How does an antibody grip a patch of loops and helices where greasy side chains lie among charged ones? It must cover the nonpolar surface while finding partners for the polar groups it buries. Our target is a polymerase beta nucleotidyltransferase domain-containing protein from Betaproteobacteria.

Target sequence: MLPAVLSTKFPHGQVPDSDRELVVRELAPLLAGRVGVRLFGSRARGDAGIRSDIDLALVSADKLPPDLLARIREALEEAPIPFRTDIVDYRSASPELRQAIDREGIEWIA

Starting antibody Fv: VH: QVQLVESGGGVVQPGRSLRLSCAASGFTFSKSHMHWVRQAPGKGLEWVAVIFNDGNYKYYADSVKGRFTISRDNSKNTLYLQMNSLRAEDTAVYYCARTDSSEKFSYLYLDIWGQGTMVTVSS VL: DIQMTQSPSTLSASVGDRVTITCRASQSVSNYLAWYQQKPGKAPKLLIYKASSLHSGVPLRFSGSGSGTEFTLTISSLQPDDFATYYCQQDNKSITFGQGTKVEIK

In silico complex, binder last:
Amino acid sequence: MLPAVLSTKFPHGQVPDSDRELVVRELAPLLAGRVGVRLFGSRARGDAGIRSDIDLALVSADKLPPDLLARIREALEEAPIPFRTDIVDYRSASPELRQAIDREGIEWIA
Amino acid sequence: QVQLVESGGGVVQPGRSLRLSCAASGFTFSKSHMHWVRQAPGKGLEWVAVIFNDGNYKYYADSVKGRFTISRDNSKNTLYLQMNSLRAEDTAVYYCARTDSSEKFSYLYLDIWGQGTMVTVSS
Amino acid sequence: DIQMTQSPSTLSASVGDRVTITCRASQSVSNYLAWYQQKPGKAPKLLIYKASSLHSGVPLRFSGSGSGTEFTLTISSLQPDDFATYYCQQDNKSITFGQGTKVEIK
């Protein structure tokens, strides 16, 4: 059952479709079809504030290439999005963070 | 000369609607976040809403969520506030105000203010 | 929602006095804090942003300090032009103002 906060009002999280689509376009070439992306945190839960980061988890069965996180961070830093993006590697996250991403995450890239 | 001029205030009955406008001049409107802030007679300041520079992000105080809609038209350098289902407690002077958003991660302090327009909600 | 509580609510002072106004947040707002001055019948005017940065054109007798949950606006030597109401404002989570501090001539 969907939580009331995460109803049809925010099917892709509390990020406008234009900014989500921009993130997908910037990241997809870097991910080469091998790494998924999930939105998590306050924007996924529906309780984001006016200063909340956009929290994204990179989800892969395999170890990420050594420079991928830096390249993603650089690409998103250049994008015209008025919030910081916080990029984490799911495999390297604490058990508590992984559980939060599993519970609340919204898939942006499969 | 930097200026914000509000209009559209007046006296209305509870349950009615009113639309406020704020005309901006003397700065690049499309590079500014815009706010509405209200002040009931003899009371303090209450933030109402903000709309970010490109119109994509809107945030509201809990007291007005679902009743008020902030919007902007960057081609006309104009900010709007649509106020529906008005209540007596909405009676206030309404100011528009600006945050300069030239930097990507702006602090939301209000460096330019209009002189306000009075809204009175009474039977 | 973050509540901002100012003290005192009203303050009587003489020209030349050092005036201190305190603003306390119900939870941390880091340095996302601004101070405004408002005179009767006028719009507010920005004094301080980022807790301690003086806005352009504001006299040097005004200063701001603090971070986290406790903030102070100081007027080092009160002038006749400084009799007004002062508001703090946070923008860390939402945007909220303190209830105001009225500075009156003694």
């Amino acid at each position: 059952m969907l939580p009331a906060v995460l109803s049809t009002k925010f099917p892709h999280g509390q990020v406008p479709d234009s900014d989500r689509e921009l993130v997908v376009r910037e990241l997809a070439p870097l991910l080469a079809g091998r790494v998924g992306v999930r939105l998590f945190g306050s924007r996924a839960r529906g309780d984001a504030g006016i200063r909340s980061d956009i929290d994204l988890a990179l989800v892969s069965a395999d170890k990420l290439p050594p420079d991928l996180l830096a390249r993603i961070r650089e690409a998103l830093e250049e994008a015209p999005i008025p919030f910081r993006t916080d990029i984490v590697d799911y495999r390297s996250a604490s058990p508590e963070l992984r559980q939060a991403i599993d519970r609340e995450g919204i898939e942006w890239i499969a | 000369q930097v200026q914000l001029v509000e209009s559209g205030g007046g006296v209305v009955q509870p349950g009615r609607s009113l639309r406020l406008s704020c005309a901006a001049s003397g700065f690049t409107f499309s590079k500014s976040h815009m706010h509405w802030v209200r002040q009931a007679p003899g009371k303090g300041l209450e933030w109402v809403a903000v709309i970010f520079n490109d119109g994509n992000y809107k945030y509201y105080a809990d007291s007005v969520k679902g009743r008020f809609t902030i919007s902007r038209d960057n081609s006309k350098n104009t900010l709007y506030l649509q106020m529906n289902s008005l209540r007596a407690e909405d009676t206030a002077v309404y100011y528009c105000a600006r945050t300069d958003s030239s930097e990507k991660f702006s602090y939301l302090y209000l460096d330019i203010w209009g002189q306000g327009t009075m809204v009175t909600v009474s039977s | 929602d973050i509540q901002m509580t100012q003290s005192p609510s009203t303050l009587s002072a003489s020209v030349g006095d050092r005036v201190t106004i305190t603003c306390r947040a119900s939870q941390s707002v880091s340095n996302y804090l601004a101070w405004y001055q408002q005179k009767p019948g006028k719009a507010p005017k920005l004094l301080i942003y980022k807790a301690s940065s003086l806005h352009s054109g504001v006299p040097l007798r005004f200063s701001g300090s603090g971070s986290g949950t406790e903030f102070t606006l100081t007027i080092s030597s009160l002038q006749p032009d400084d009799f007004a109401t002062y508001y703090c404002q946070q923008d860390n989570k939402s945007i909220t103002f303190g209830q105001g501090t009225k500075v009156e001539i003694k």

HC and LC denote the binder's heavy and light chains, each numbered sequentially; residues without a chain label are the target's. All structures and binding effects here come from computation, not measurement. The starting antibody is our first working design.

Is HC Phe105Glu + HC Ser106Trp + LC Lys93Met + LC Ser94Met likely to strengthen binding? Prediction: no, it probably weakens it greatly. In CDR-H3, HC Phe105 rests on Pro82, Phe83 and Arg84, while the HC Ser106 backbone hydrogen-bonds to Arg51. The variant has no reliable placement. Charge on a greasy patch could be responsible, as could the added bulk.

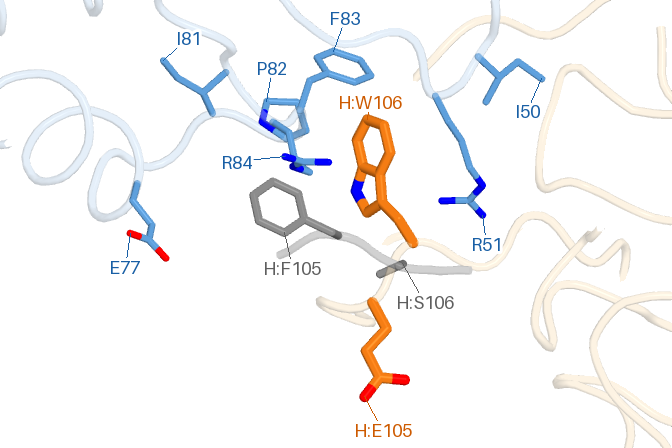
HC Ser106Trp and HC Phe105Glu near Arg51, Pro82 and Phe83, with old side chains gray, new ones orange and target residues blue. In every panel, a dashed line is a polar contact in that particular model; some don't hold up in repeat predictions, and the text doesn't count them.

Could HC Asn56Arg + HC Phe105Tyr + HC Ser106Pro + LC Asn92Glu boost affinity? Prediction: yes, it likely does. HC Arg56, in CDR-H2, keeps the Ser18 hydrogen bond and adds a salt bridge to Asp19. HC Tyr105 preserves the ring's packing and hydrogen-bonds to Glu77. HC Pro106 retains the backbone bond to Arg51, while LC Glu92 remains peripheral. We cannot divide the credit, and all four enter the working design.

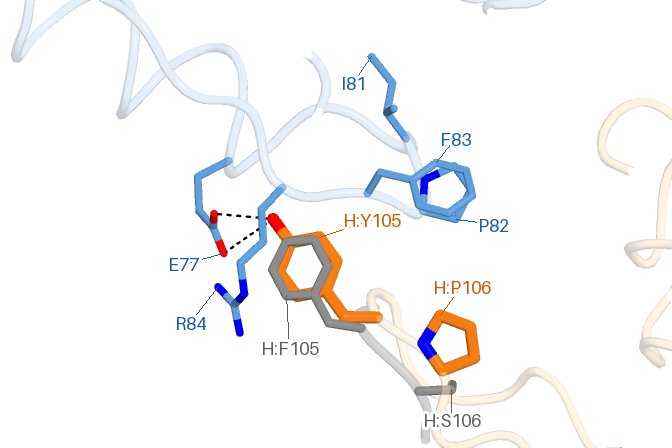
HC Phe105Tyr and HC Ser106Pro near Glu77, Pro82 and Phe83.

Does HC Lys104Tyr + LC Asp91Trp + LC Lys93Trp + LC Ser94Phe make this a weaker binder? Prediction: yes, much weaker. HC Lys104 bonds to the backbone of Glu77, Ala79 and Ile81, and LC Asp91, in CDR-L3, forms a salt bridge with Arg51. Aromatics remove both charges, plausibly explaining why no dependable complex emerges.

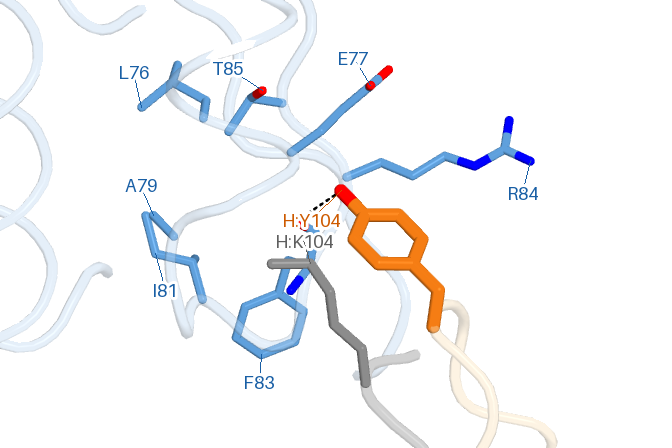
HC Lys104Tyr near Glu77, Ala79 and Ile81.

Is binding worse or better with HC Pro106Trp? Prediction: far worse. Proline contacts Arg51 through its backbone, and with tryptophan the antibody finds no convincing position. This lone replacement suggests little room for bulk here.

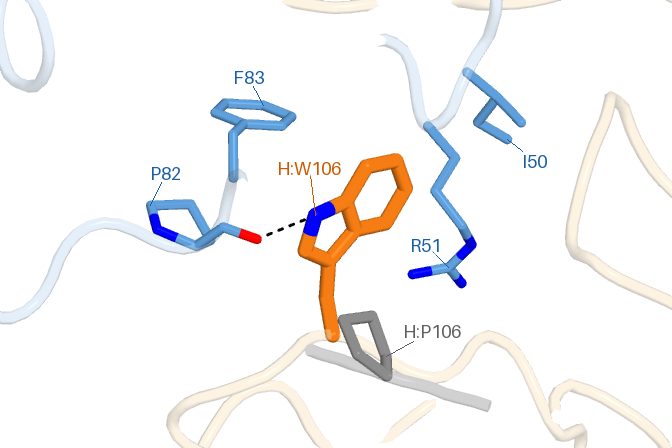
HC Pro106Trp near Ile50 and Arg51.

True or false: the HC Tyr57Ser + HC Pro106Ser + HC Tyr107His + LC Ser94Leu variant binds about as well as the working design? Prediction: false; it binds far worse, with no trustworthy arrangement. HC Tyr57 covers Pro16, Pro82 and Phe83 and hydrogen-bonds to Asp19, a span serine cannot match. That loss is a suspect, since the starting design accommodates HC Ser106 and the other two positions only graze the target.

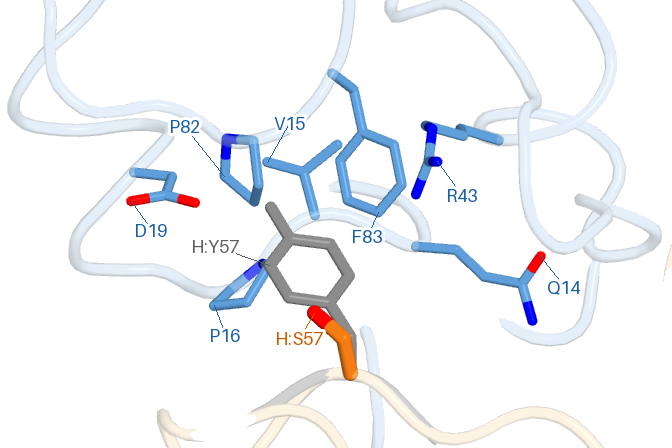
HC Tyr57Ser, overlaid on the earlier pose, near Pro16, Asp19 and Phe83.

Is LC Tyr32His likely to strengthen binding? Prediction: no, probably neutral. Histidine, in CDR-L1, still lies against Arg51 and adds a hydrogen bond. Arg51 also gains a salt bridge with LC Glu92 but loses its bonds to LC Asp91 and HC Pro106. The exchanges seem to cancel, and tyrosine stays.

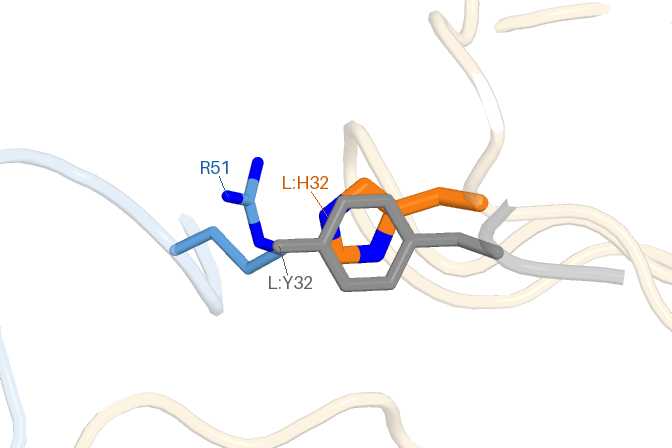
LC Tyr32His beside Arg51.

Could HC Lys104Arg + LC Lys93Phe + LC Ser94Gly + LC Ile95Val raise affinity? Prediction: no, it likely reduces it sharply. HC Arg104 keeps lysine's backbone bonds. However, LC Val95 only brushes Ile50, where isoleucine sat snugly, LC Phe93 makes no lasting contact, and HC Tyr105 stops packing against Glu77. Thinner packing may contribute, though it hardly explains so large a drop.

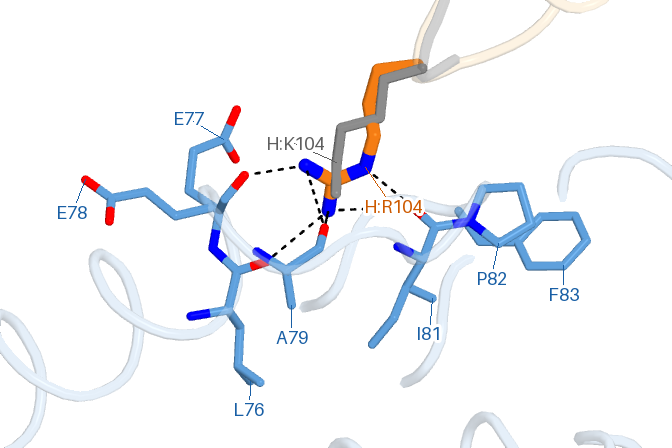
HC Lys104Arg near Glu77, Ala79 and Ile81.

Does HC His33Tyr + HC Arg56Gly + LC Asp91Glu + LC Glu92Asp weaken the binder? Prediction: no, binding is about unchanged. Glycine gives up the bonds to Ser18 and Asp19, HC Tyr33 skims Pro82, and LC Glu91 maintains the Arg51 salt bridge. Either HC Arg56 matters little or the other replacements compensate. We keep the working design.

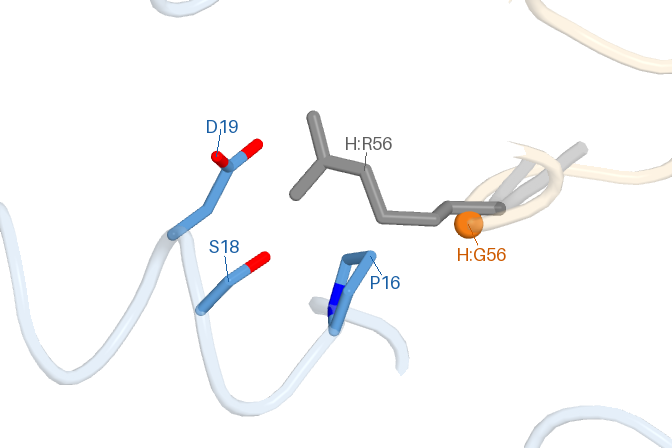
HC Arg56Gly near Pro16, Ser18 and Asp19.

Is binding worse or better with HC Tyr105Asn + HC Leu108Val + LC Tyr32Val + LC Ser94Ala? Prediction: worse. HC Asn105 trades the Glu77 contact for hydrogen bonds to Arg51, Asp53, Pro82 and Arg84. Meanwhile, HC Val108 and LC Val32 scarcely reach Ile50 and Arg51, respectively, which their predecessors covered. The new polar bonds apparently cannot repay the lost packing.

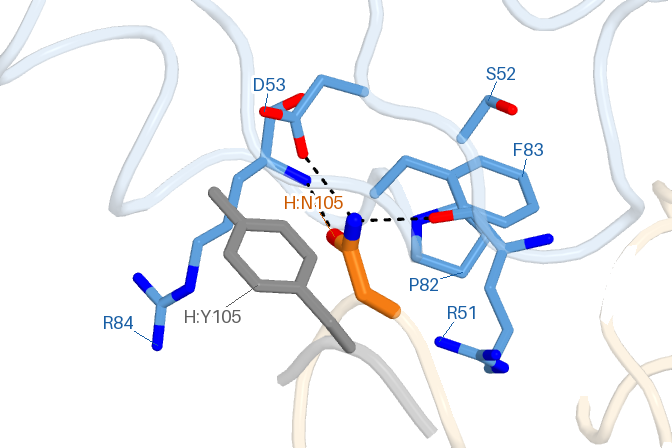
HC Tyr105Asn near Arg51, Asp53 and Arg84, with the old binder overlaid on the new pose.

True or false: the HC Leu108Trp variant and the working design bind about equally? Prediction: false; the variant binds better. Both side chains, in CDR-H3, press against Ile50, but the broad indole presumably buries it more fully. The gain comes despite HC Arg56 losing its packing on Pro16. Tryptophan joins the working design.

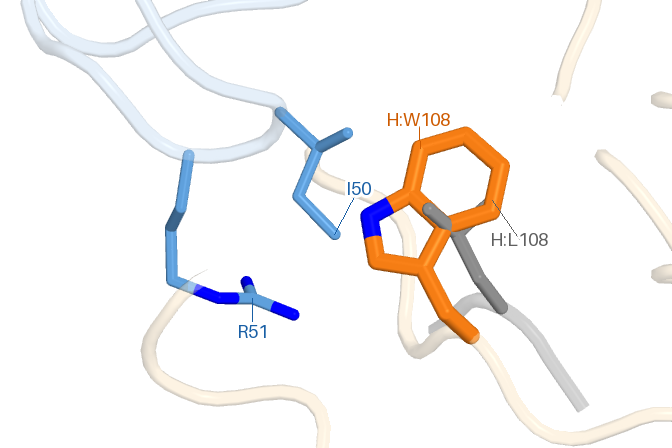
HC Leu108Trp near Ile50 and Arg51.

Is LC Glu92Asp likely to strengthen binding? Prediction: no, probably neutral. A glancing contact with Arg51 becomes a backbone hydrogen bond. Either acid seems to suit this edge position, and glutamate stays.

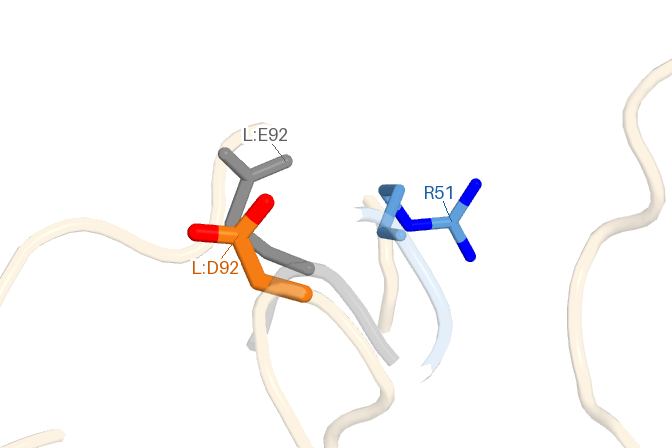
LC Glu92Asp beside Arg51.

Could HC Trp108Phe boost affinity? Prediction: no, it likely reduces it. Phenylalanine meets both Ile50 and Arg51, and HC Arg56 regains Pro16, so the contacts alone do not explain the decline. Tryptophan's larger surface may matter more than simply having a ring.

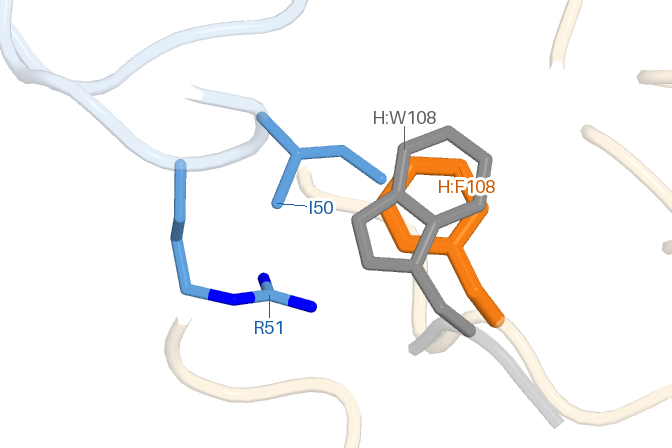
HC Trp108Phe near Ile50 and Arg51.

Does HC Phe52Tyr + HC Tyr57Phe + HC Tyr59Met + LC Tyr32Asn make this a weaker binder? Prediction: yes, much weaker. HC Tyr52 stays on Pro82 and Phe83, and LC Asn32 adds a bond to Arg51. But HC Phe57, lacking a hydroxyl, loses Asp19 and leaves Pro82 and Phe83, while HC Met59 loses Phe83 and the Arg43 hydrogen bond. These CDR-H2 tyrosines seem useful for both ring and hydroxyl.

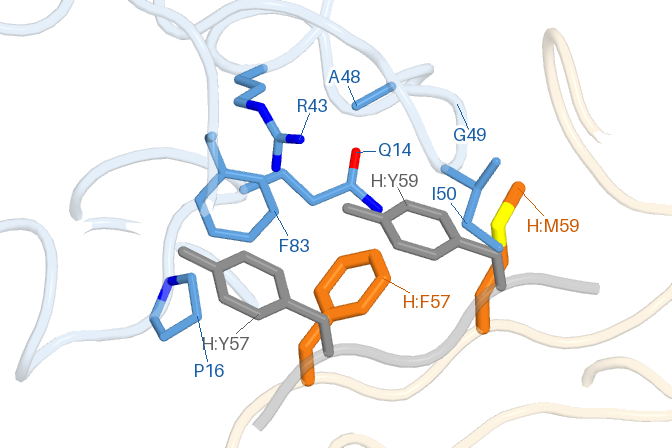
HC Tyr59Met and HC Tyr57Phe near Pro16, Arg43 and Phe83.

Is binding worse or better with HC Tyr105Phe + HC Pro106Arg + LC Asp91Asn + LC Ile95Ser? Prediction: far worse, with no credible docking. The replacements remove the hydroxyl that bonds to Glu77, the acid paired with Arg51 and a greasy partner for Ile50. They also put a bulky cation near Arg51. Any of these could contribute.

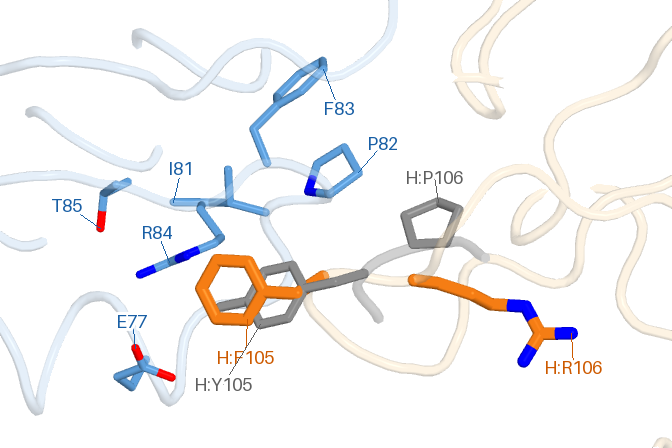
HC Tyr105Phe and HC Pro106Arg near Glu77, Pro82 and Phe83.

True or false: the LC Asn31Asp variant and the working design bind about equally? Prediction: true. Neither side chain, in CDR-L1, touches the target consistently, so the new charge presumably lacks a partner. Asparagine stays.

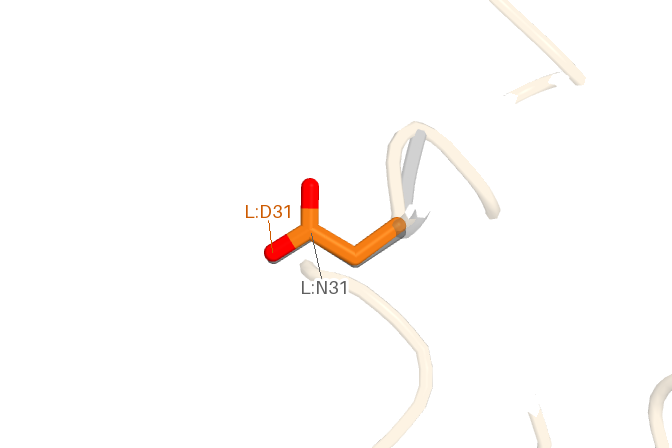
LC Asn31Asp, with no target residue close enough to draw.

Is HC Lys104Tyr by itself likely to strengthen binding? Prediction: no, it probably weakens it severely, leaving the binding position uncertain. Lysine bonds to the backbone of Leu76, Glu77 and Ala79, where a helix ends. Exposed carbonyls at such an end welcome a cation with several hydrogen-bond donors, which tyrosine cannot imitate.

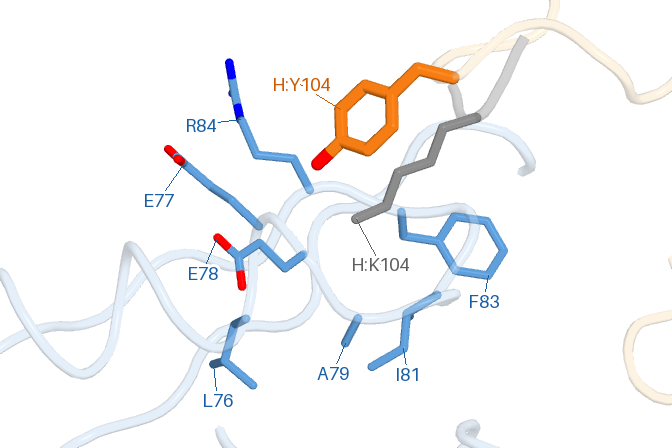
HC Lys104Tyr near Leu76, Glu77 and Ala79.

Could HC Tyr59Arg raise affinity? Prediction: no, it likely lowers it greatly. Tyrosine lies against Gly49, Ile50 and Phe83 and hydrogen-bonds to Arg43. Arginine replaces all this with a bond to the Ala48 backbone, and HC Arg56 loses Ser18. Lost packing, perhaps with repulsion from Arg43, is the likely cost.

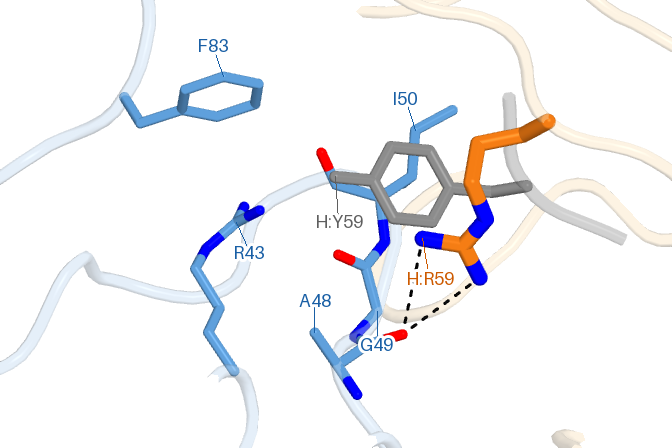
HC Tyr59Arg near Arg43, Ala48 and Phe83.

The best design overall carries HC Asn56Arg + HC Phe105Tyr + HC Ser106Pro + HC Leu108Trp + LC Asn92Glu. It is predicted to bind far better than the start, with moderate confidence in the modelled interface.

Final sequence: VH: QVQLVESGGGVVQPGRSLRLSCAASGFTFSKSHMHWVRQAPGKGLEWVAVIFNDGRYKYYADSVKGRFTISRDNSKNTLYLQMNSLRAEDTAVYYCARTDSSEKYPYWYLDIWGQGTMVTVSS VL: DIQMTQSPSTLSASVGDRVTITCRASQSVSNYLAWYQQKPGKAPKLLIYKASSLHSGVPLRFSGSGSGTEFTLTISSLQPDDFATYYCQQDEKSITFGQGTKVEIK

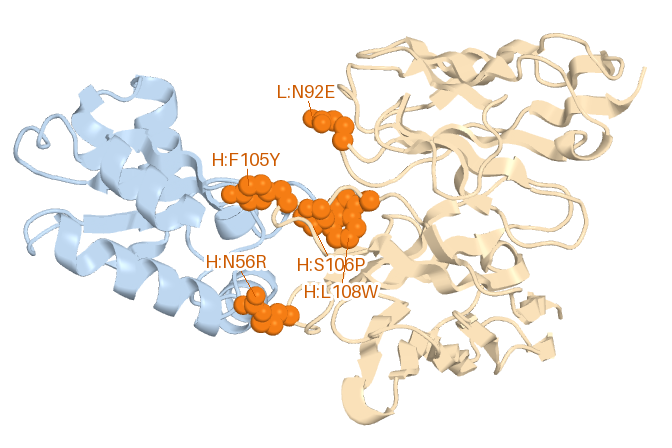
The final complex, with the target pale blue, the binder pale orange and side chains that differ from the start as orange spheres.

So what does this target want? The predictions favor aromatic cover for Pro82 and Phe83 from HC Phe52, HC Tyr57, HC Tyr59 and HC Tyr105, with the tyrosine hydroxyls reaching Asp19, Arg43 and Glu77. They favor large nonpolar partners for Ile50, especially HC Trp108, alongside LC Ile95. They also favor lysine at HC 104 for the helix end, a compact residue at HC 106, and an acid at LC 91 and a ring at LC 32 for Arg51. Single replacements warn against tyrosine at HC 104, tryptophan at HC 106, arginine at HC 59 and phenylalanine in place of HC Trp108. Above all, the predictions discourage giving up close packing merely to add hydrogen bonds.